Mutating a minibinder against a putative threonine dehydratase

The starting design is a 66-residue minibinder that lays two strands, the loop between them and its first helix against a putative PLP-dependent threonine dehydratase from Amycolatopsis. Every structure and binding effect described here is computed, not measured.

Target sequence: MLTTRLDTARIRAARTVIDPVFLDTPCYRCDALEPVLACAVGIKLETANPVRCFKGRGTEVIADALGSGAVVCASAGNLGQALAWSGRRRGLDVTVVAARSAPVAKLDRIRALGARLELVDGDFERAREQAADIARHHDIRLVEDSLDLETCEGAATIGLELVEQAPSADVVLIALGGGAMATGVGHVLKALAPGVEVICVQPLGAPAMTLSWRQRRVVTTESAETIADGVAGRFPIPEVLDDLLQVADDAVLAREESITTGMRLLLDHAGLVVEPSAALGVAAVLEDRERFAGRHVVTIICGSNVDPDTHRRWTSR

Starting design: MKYYLLIYIFKNPDGKEKKEYYVVDEDQFKFLKKAIEEDEDAELIYKEVDEEEAKFLKELLRKLFR

Modelled complex:
Amino acid sequence: MLTTRLDTARIRAARTVIDPVFLDTPCYRCDALEPVLACAVGIKLETANPVRCFKGRGTEVIADALGSGAVVCASAGNLGQALAWSGRRRGLDVTVVAARSAPVAKLDRIRALGARLELVDGDFERAREQAADIARHHDIRLVEDSLDLETCEGAATIGLELVEQAPSADVVLIALGGGAMATGVGHVLKALAPGVEVICVQPLGAPAMTLSWRQRRVVTTESAETIADGVAGRFPIPEVLDDLLQVADDAVLAREESITTGMRLLLDHAGLVVEPSAALGVAAVLEDRERFAGRHVVTIICGSNVDPDTHRRWTSR
Amino acid sequence: MKYYLLIYIFKNPDGKEKKEYYVVDEDQFKFLKKAIEEDEDAELIYKEVDEEEAKFLKELLRKLFR
């Protein structure tokens, strides 16, 4: 019996408030990858939307719950972009706090979506502190990815779709960052399709949540060294770990070379330009082909927010 | 630069013992050792190797786990 923070009835209700542009995303078999990976590969595509990632599902739930007013988050990446998008459509006053060192292209996208951008000197943790200060000082909503239940509920709607779209799946491979997608999708699959193996994938250079899951306690790391910046967390959230322990059948680590190879294979055989985090499922198969041989493996293509020149450098031989 | 062959033996929450093999540079070795060392259910076996050995071992591991 699941005792996660999640409730399938609430997840079903979340579908009713999420903009349709984020819902009922493609899930299809990619025949061209089968001879390369020795397994049947299903692609769950979360990149064909205005923010090019799955995060819009969660920010739509947040924006609906807030209704009006102001909201702040700390993120130079997918969460910040998605929150800016959802807030703009609903007339919310969105502030995104980010490190000044964040890639200019990411900052420009957030600004173009109409969010107020607050830059800090320092790292992501400094940005989180400033976002919390802004929220407290101005009495406005702080969005904390993976901790806020709405982020998990929104991501969990992917799982509702997978149950219907891929009933023959043996395995679902899920990129593990803060844990919203892994716990949300994992909860739904355990509740509605319990025969499906839920495997979470993290980079070897950013292993904090995987190590935490393996050790059954929060393990932090001093650094994170990976091209997969979307999953480069160092500080697992205890509540998310508790949920993950109930819904993940395994958590595995992928080498950087497998991530870049996975990105290339998705381009060459699926016609998909993906960010590194989205290649983690393919990377996991590359590192353990015998485990997946002959099985129906679904990988969630969680995002495509990557600089084209950088993608070319990482995927060229 | 120094490289290490690393064998990481651990238990998943379901009690199953697992084993993973890595070839990493010195910086990543220090990082991983520190992140893992307090896990009482884990064993970390390692050997320093030179760059030529590291390239050979990376290729060998890739073939073994294909």
């Amino acid at each position: 019996m699941l005792t996660t923070r999640l409730d399938t009835a609430r997840i079903r209700a979340a579908r009713t408030v999420i903009d349709p542009v984020f819902l009922d995303t493609p899930c299809y078999r990619c025949d061209a990858l089968e001879p390369v990976l020795a397994c049947a590969v299903g692609i769950k595509l979360e990149t064909a939307n205005p923010v090019r990632c799955f995060k819009g599902r969660g920010t739509e739930v947040i924006a609906d719950a807030l209704g009006s007013g102001a909201v702040v988050c700390a993120s130079a990446g997918n969460l910040g972009q998605a929150l800016a998008w959802s807030g703009r459509r609903r007339g919310l006053d969105v502030t995104v706090v980010a490190a000044r060192s964040a890639p200019v292209a990411k900052l420009d996208r957030i600004r173009a979506l109409g969010a107020r951008l607050e830059l800090v000197d320092g790292d992501f943790e400094r940005a989180r502190e400033q976002a919390a200060d802004i929220a407290r000082h101005h009495d406005i909503r702080l969005v904390e990815d993976s901790l806020d239940l709405e982020t998990c509920e929104g991501a969990a709607t992917i799982g509702l779709e997978l149950v219907e779209q891929a009933p023959s799946a043996d395995v679902v491979l899920i990129a593990l960052g803060g844990g919203a997608m892994a716990t949300g999708v994992g909860h739904v699959l355990k509740a509605l399709a319990p025969g499906v193996e839920v495997i979470c994938v993290q980079p070897l250079g950013a292993p904090a949540m995987t190590l935490s899951w393996r050790q059954r306690r929060v393990v932090t790391t001093e650094s994170a060294e990976t091209i997969a910046d979307g999953v480069a967390g160092r500080f697992p959230i205890p509540e998310v770990l508790d949920d993950l322990l109930q819904v993940a059948d395994d958590a595995v680590l992928a080498r950087e070379e497998s991530i870049t190879t996975g990105m290339r294979l998705l381009l060459d055989h699926a016609g998909l330009v993906v960010e590194p985090s989205a290649a983690l499922g393919v990377a996991a198969v590359l590192e353990d082909r015998e485990r997946f041989a002959g099985r129906h493996v679904v990988t969630i293509i969680c995002g495509s927010n990557v600089d084209p020149d950088t993608h070319r450098r990482w995927t060229s031989r | 630069m120094k490289y290490y062959l690393l064998i990481y033996i651990f238990k998943n929450p379901d009690g199953k013992e697992k084993k993973e093999y890595y070839v990493v540079d010195e910086d990543q070795f220090k990082f991983l050792k520190k992140a893992i060392e307090e896990d009482e259910d884990a064993e970390l076996i390692y050997k320093e190797v030179d760059e030529e050995e590291a390239k050979f071992l990376k290729e060998l591991l890739r073939k073994l786990f294909r």

On the binder's first strand, Y8, F10 and N12 rest against the target's L211, R214 and W213, respectively, and the loop residue P13 meets target W213, R214 and R216. On its second strand, K18 and E20 form salt bridges with target D250 and R214. Its first helix sets F31, L32 and K34 against target loops around P207, L204 and E222.

Each candidate is made from the best design so far, the parent, and compared with it. All mutations are in the binder, and residues numbered above 66 belong to the target.

What happens with F10I and V24A, one on each strand?

Result: The pair is predicted to be severely damaging. In the parent, F10 lies against target R214, while V24 only grazes L204. The candidate cannot be placed reliably, so losing an aromatic ring beside arginine is a plausible but unconfirmed cause.

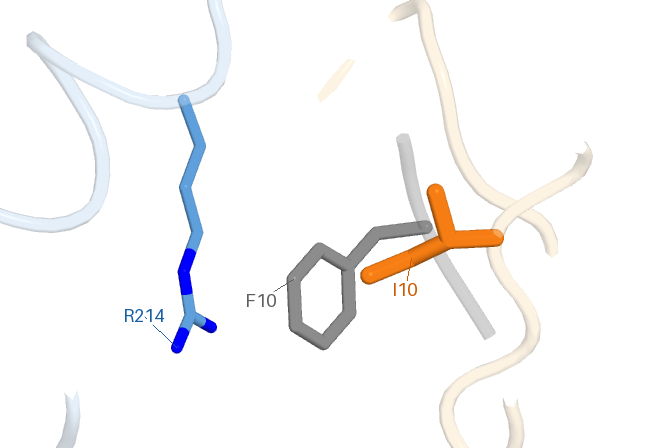
F10I beside target R214, overlaid on the parent's pose, with the old side chain gray, the new one orange and the target blue. Each close-up shows one of several predicted models, with close polar atoms joined by dashes; the description keeps to bonds found in a majority of the models.

How does the binder fare with K11W on the first strand and K58R on the second helix?

Result: These mutations are predicted to be tolerated, with no gain, so the parent stays. Position 11 hardly reaches target R214 with either side chain. R58 gives up the salt bridge to E257, which suggests that this pairing contributes little.

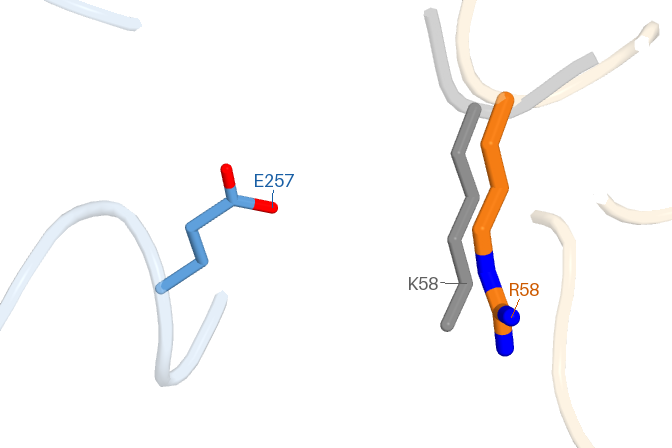
K58R and target E257.

What about E20H on the second strand with R62F on the second helix?

Result: The modelled interaction is about unchanged, and neither mutation is kept. H20 loses the salt bridge to target R214, whereas F62 brings a previously idle position against R255, S258 and L286. Other contacts shift too, and gains may offset losses.

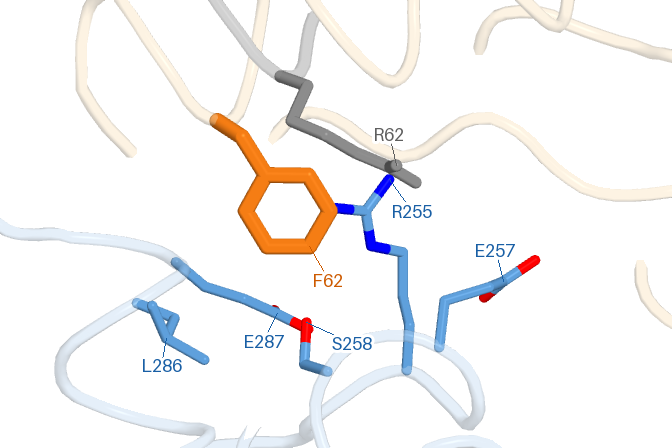
R62F with target R255, E257, S258, L286 and E287.

Where does combining F10M with K58F lead?

Result: The modelled interaction gets much weaker. The ring against target R214 and the lysine paired with E257 are both removed, and no dependable pose emerges. Since that salt bridge seems dispensable, suspicion falls on F10M, although neither mutation is tested alone.

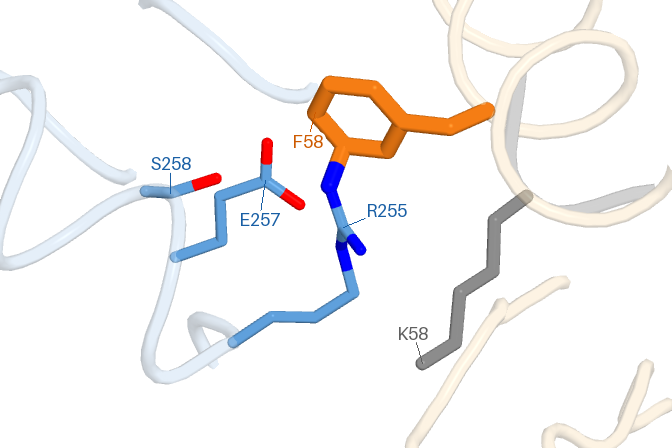
K58F near target R255, E257 and S258.

How does the first strand respond to Y8E and N12I?

Result: This combination is predicted to be highly damaging. In the parent, Y8 covers target L211, and N12 touches W213 while hydrogen-bonding to D250. The new arrangement is uncertain, but glutamate is a poor partner for leucine, and isoleucine's side chain cannot hydrogen-bond.

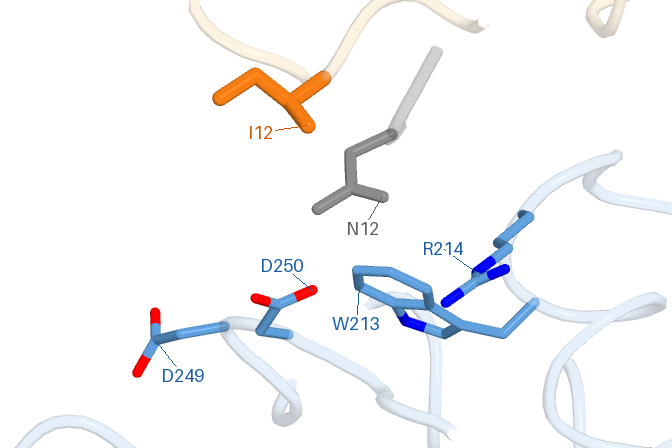
N12I overlaid on the parent's pose, with target W213, R214, D249 and D250.

What follows from P13L in the loop and R66P at the chain's end?

Result: A much weaker modelled interaction follows. L13 retains target W213 and R216 but loses R214, and the K58 salt bridge disappears. P66 removes a positive charge near R289, which ought to be harmless, so the likelier problem is losing proline's shape and rigidity at position 13.

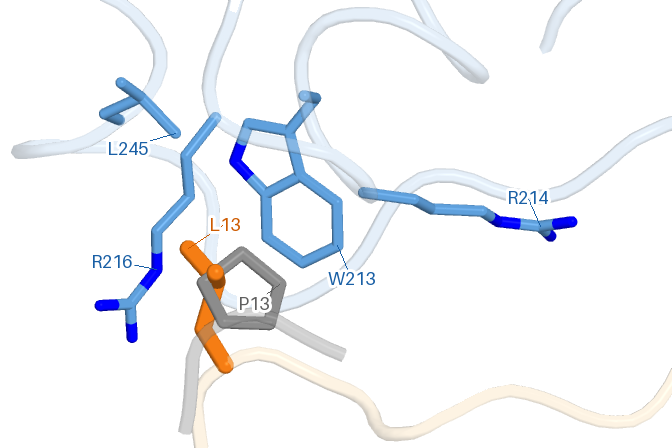
P13L among target W213, R214, R216 and L245.

Do D25S on the second strand and K63E on the second helix make a difference?

Result: Together they are predicted to be tolerated, without displacing the parent. Neither position holds a lasting contact with the target before or after. A new backbone hydrogen bond between binder A35 and target Q215 brings no evident benefit.

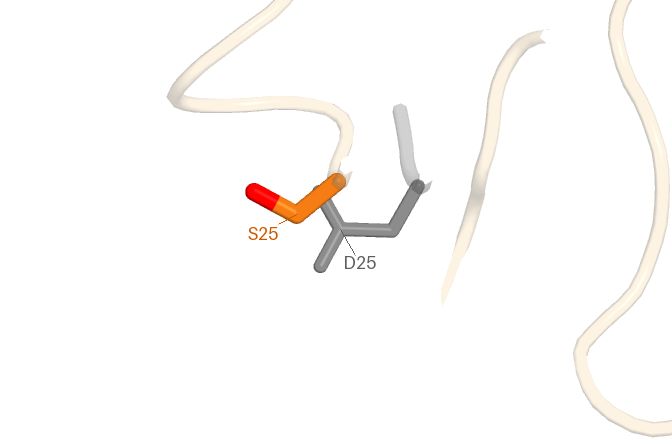
D25S, with no target residue close enough to draw.

What do two arginines, D14R in the loop and K18R on the second strand, do?

Result: They are predicted to be advantageous, and this candidate becomes the parent. Where D14 has no stable partner, R14 hydrogen-bonds to the target backbone at L245 and A248 and leans on D249. Arginine's long, positive side chain suits backbone carbonyls beside an acidic residue. R18, like the lysine, pairs with D250 near R291. Elsewhere, Y8 gains contact with R214 and K58 loses E257. The contacts point to D14R, though its effect is not isolated.

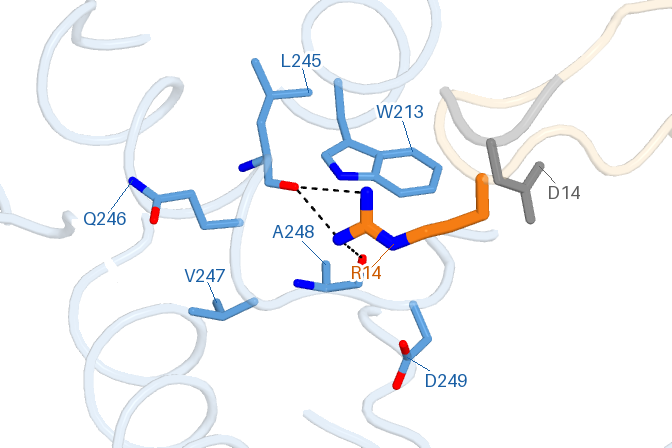
D14R with target W213 and L245 through D249.

What is the effect of P13M together with L32W on the first helix?

Result: The modelled interaction becomes far weaker. W32 spreads beyond target L204 to P207, L211 and L253, but M13 keeps only W213 of proline's partners. Nearby, N12 loses W213 and D250, and R14 loses its bond to L245. A disturbed loop may outweigh the extra helix contact, or the bulky tryptophan may itself shift the binder.

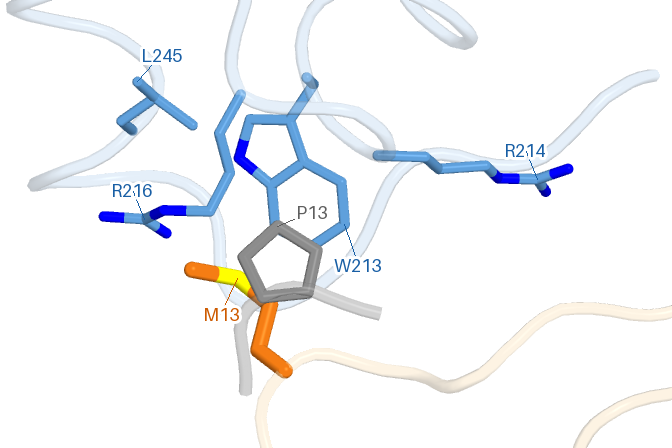
P13M among target W213, R214, R216 and L245.

How do two tyrosines, R14Y and V24Y, compare with the parent?

Result: They are predicted to be very damaging. Y14 replaces the arginine that bonds to the target backbone, and Y24 adds bulk where valine just brushes L204. Without a trustworthy pose, the cause remains open.

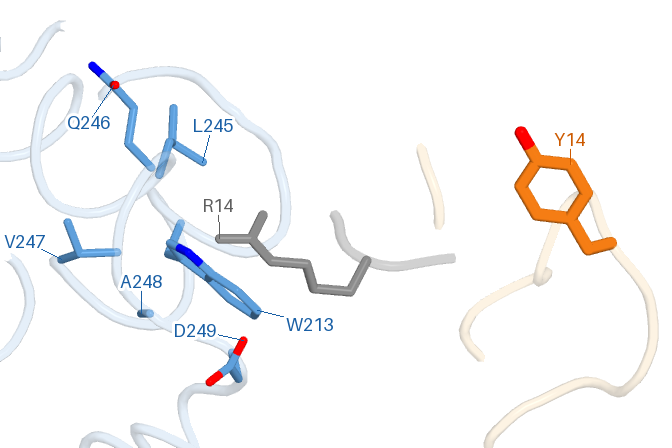
R14Y overlaid on the parent's pose, with target W213 and L245 through D249.

What if the strands carry Y8D and R18E?

Result: The modelled interaction weakens sharply. No reliable placement is found, but the parent suggests why: Y8 lies across target L211 and R214, and R18 pairs with D250. Aspartate lacks the ring's surface, and E18 would face a like charge.

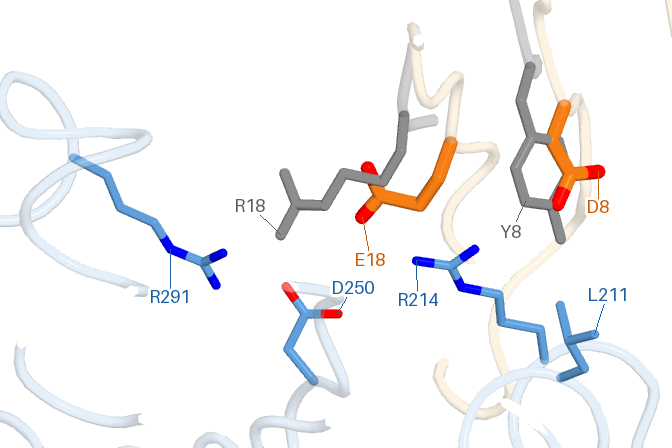
Y8D and R18E with target L211, R214, D250 and R291.

And what of R18Q with K34E on the first helix?

Result: This pair is predicted to be damaging. The salt bridges to target D250 and E222 both dwindle to glancing contacts, while N12 loses its bond to D250 and R14 comes away from D249. These acidic sites seem to prefer positive partners, though their separate contributions are unknown.

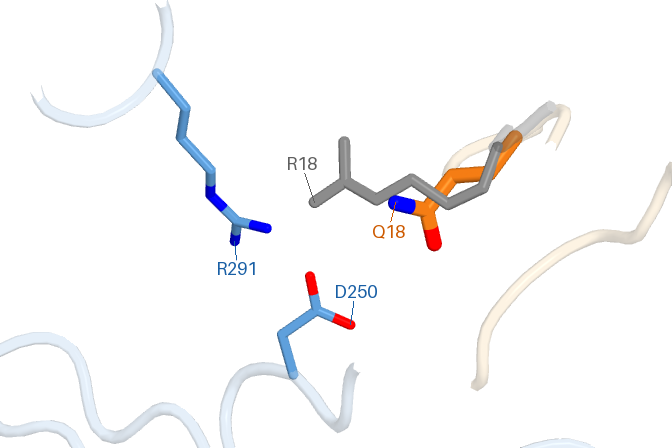
R18Q beside target D250 and R291.

What comes of R14N in the loop and A35P on the first helix?

Result: The modelled interaction holds about level, and the parent is retained. N14 loses the bonds to the target backbone and only skims D249. P35 settles against L211 as I36 leaves it, and makes a backbone hydrogen bond with Q215, while Q28 reaches L204. Either these gains compensate, or R14 matters less than its contacts imply.

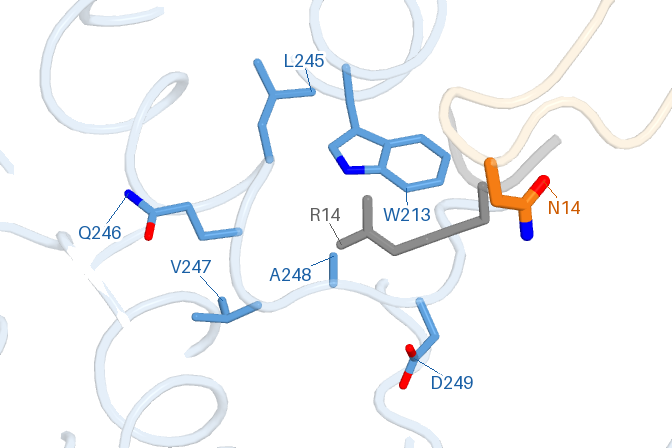
R14N with target W213 and L245 through D249.

How does F31H on the first helix work out alongside R66F?

Result: The mutations are predicted to be tolerated but offer no advantage, and are not carried forward. H31 trades phenylalanine's packing against target G205, P207 and T221 for hydrogen bonds to E222 and S223, so this patch apparently accepts polar contacts too. Position 66 stays marginal.

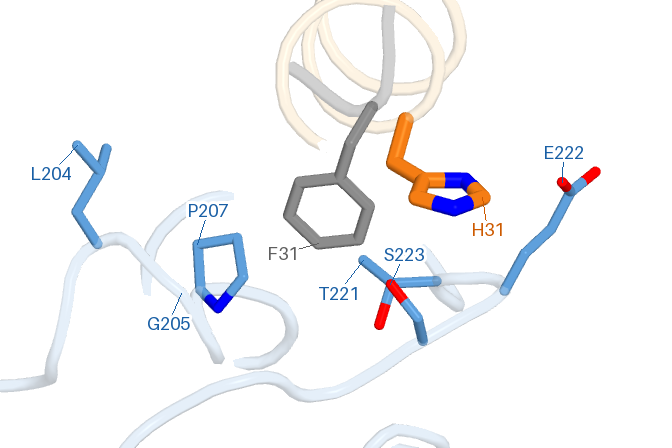
F31H with target L204, G205, P207 and T221 through S223.

What happens when F31M accompanies K58E?

Result: The modelled interaction gets stronger, making this the new parent. M31 keeps target G205, P207 and T221 but not S223, and position 58 has no persistent partner before or after. Q28 gains L204, while N12 loses its bond to D250 and Y22 leaves R255. Flexible methionine may fit the patch more comfortably, but the contacts do not clearly explain the gain.

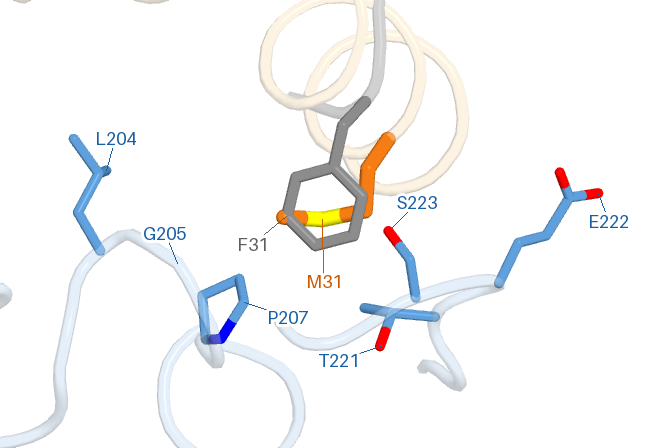
F31M with target L204, G205, P207 and T221 through S223.

What do P13Y and K34N do together?

Result: They are predicted to be damaging, so the parent stands. Y13 hydrogen-bonds to target E197 and meets W213, D249 and D250, but abandons R214, R216 and L245. N12 loses W213, and R14 loses its bonds to the target backbone. N34 holds E222 through a hydrogen bond instead of a salt bridge. The rearranged loop, the lost charge or both could be responsible.

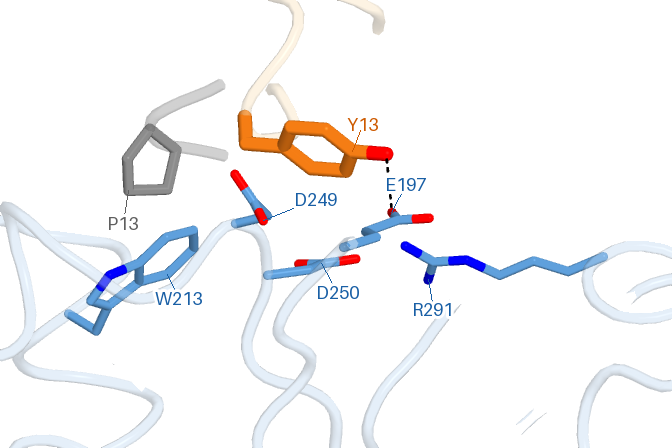
P13Y with target E197, W213, D249, D250 and R291, the parent overlaid on the candidate's pose.

The best design overall carries D14R, K18R, F31M and K58E. Its interface is modelled with confidence, and it is predicted to bind more strongly than the start.

Final design: MKYYLLIYIFKNPRGKERKEYYVVDEDQFKMLKKAIEEDEDAELIYKEVDEEEAKFLEELLRKLFR

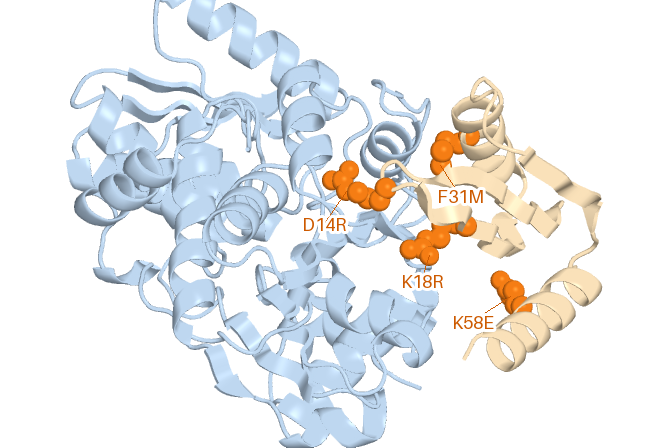
The final complex, with the target pale blue, the binder pale orange and the side chains changed from the start as orange spheres.

For this target, the predictions favor a binder whose first strand and loop fit closely around target L211 to R216, with aromatic rings at binder positions 8 and 10, asparagine at 12 and proline at 13. They also favor positive side chains facing the target's acidic sites: R18 at D250, K34 at E222 and, less strictly, R14 beside D249 and the neighboring backbone. Binder position 31 accepts phenylalanine or histidine, with methionine in the best design, while the salt bridge from position 58 appears expendable.

The predictions disfavor acids at binder position 8, nonaromatic replacements at 10, larger residues at 13, and removing the positive charges at 18 and 34. Because every candidate carries paired mutations, each of these preferences is an inference, best supported where different substitutions at one position agree.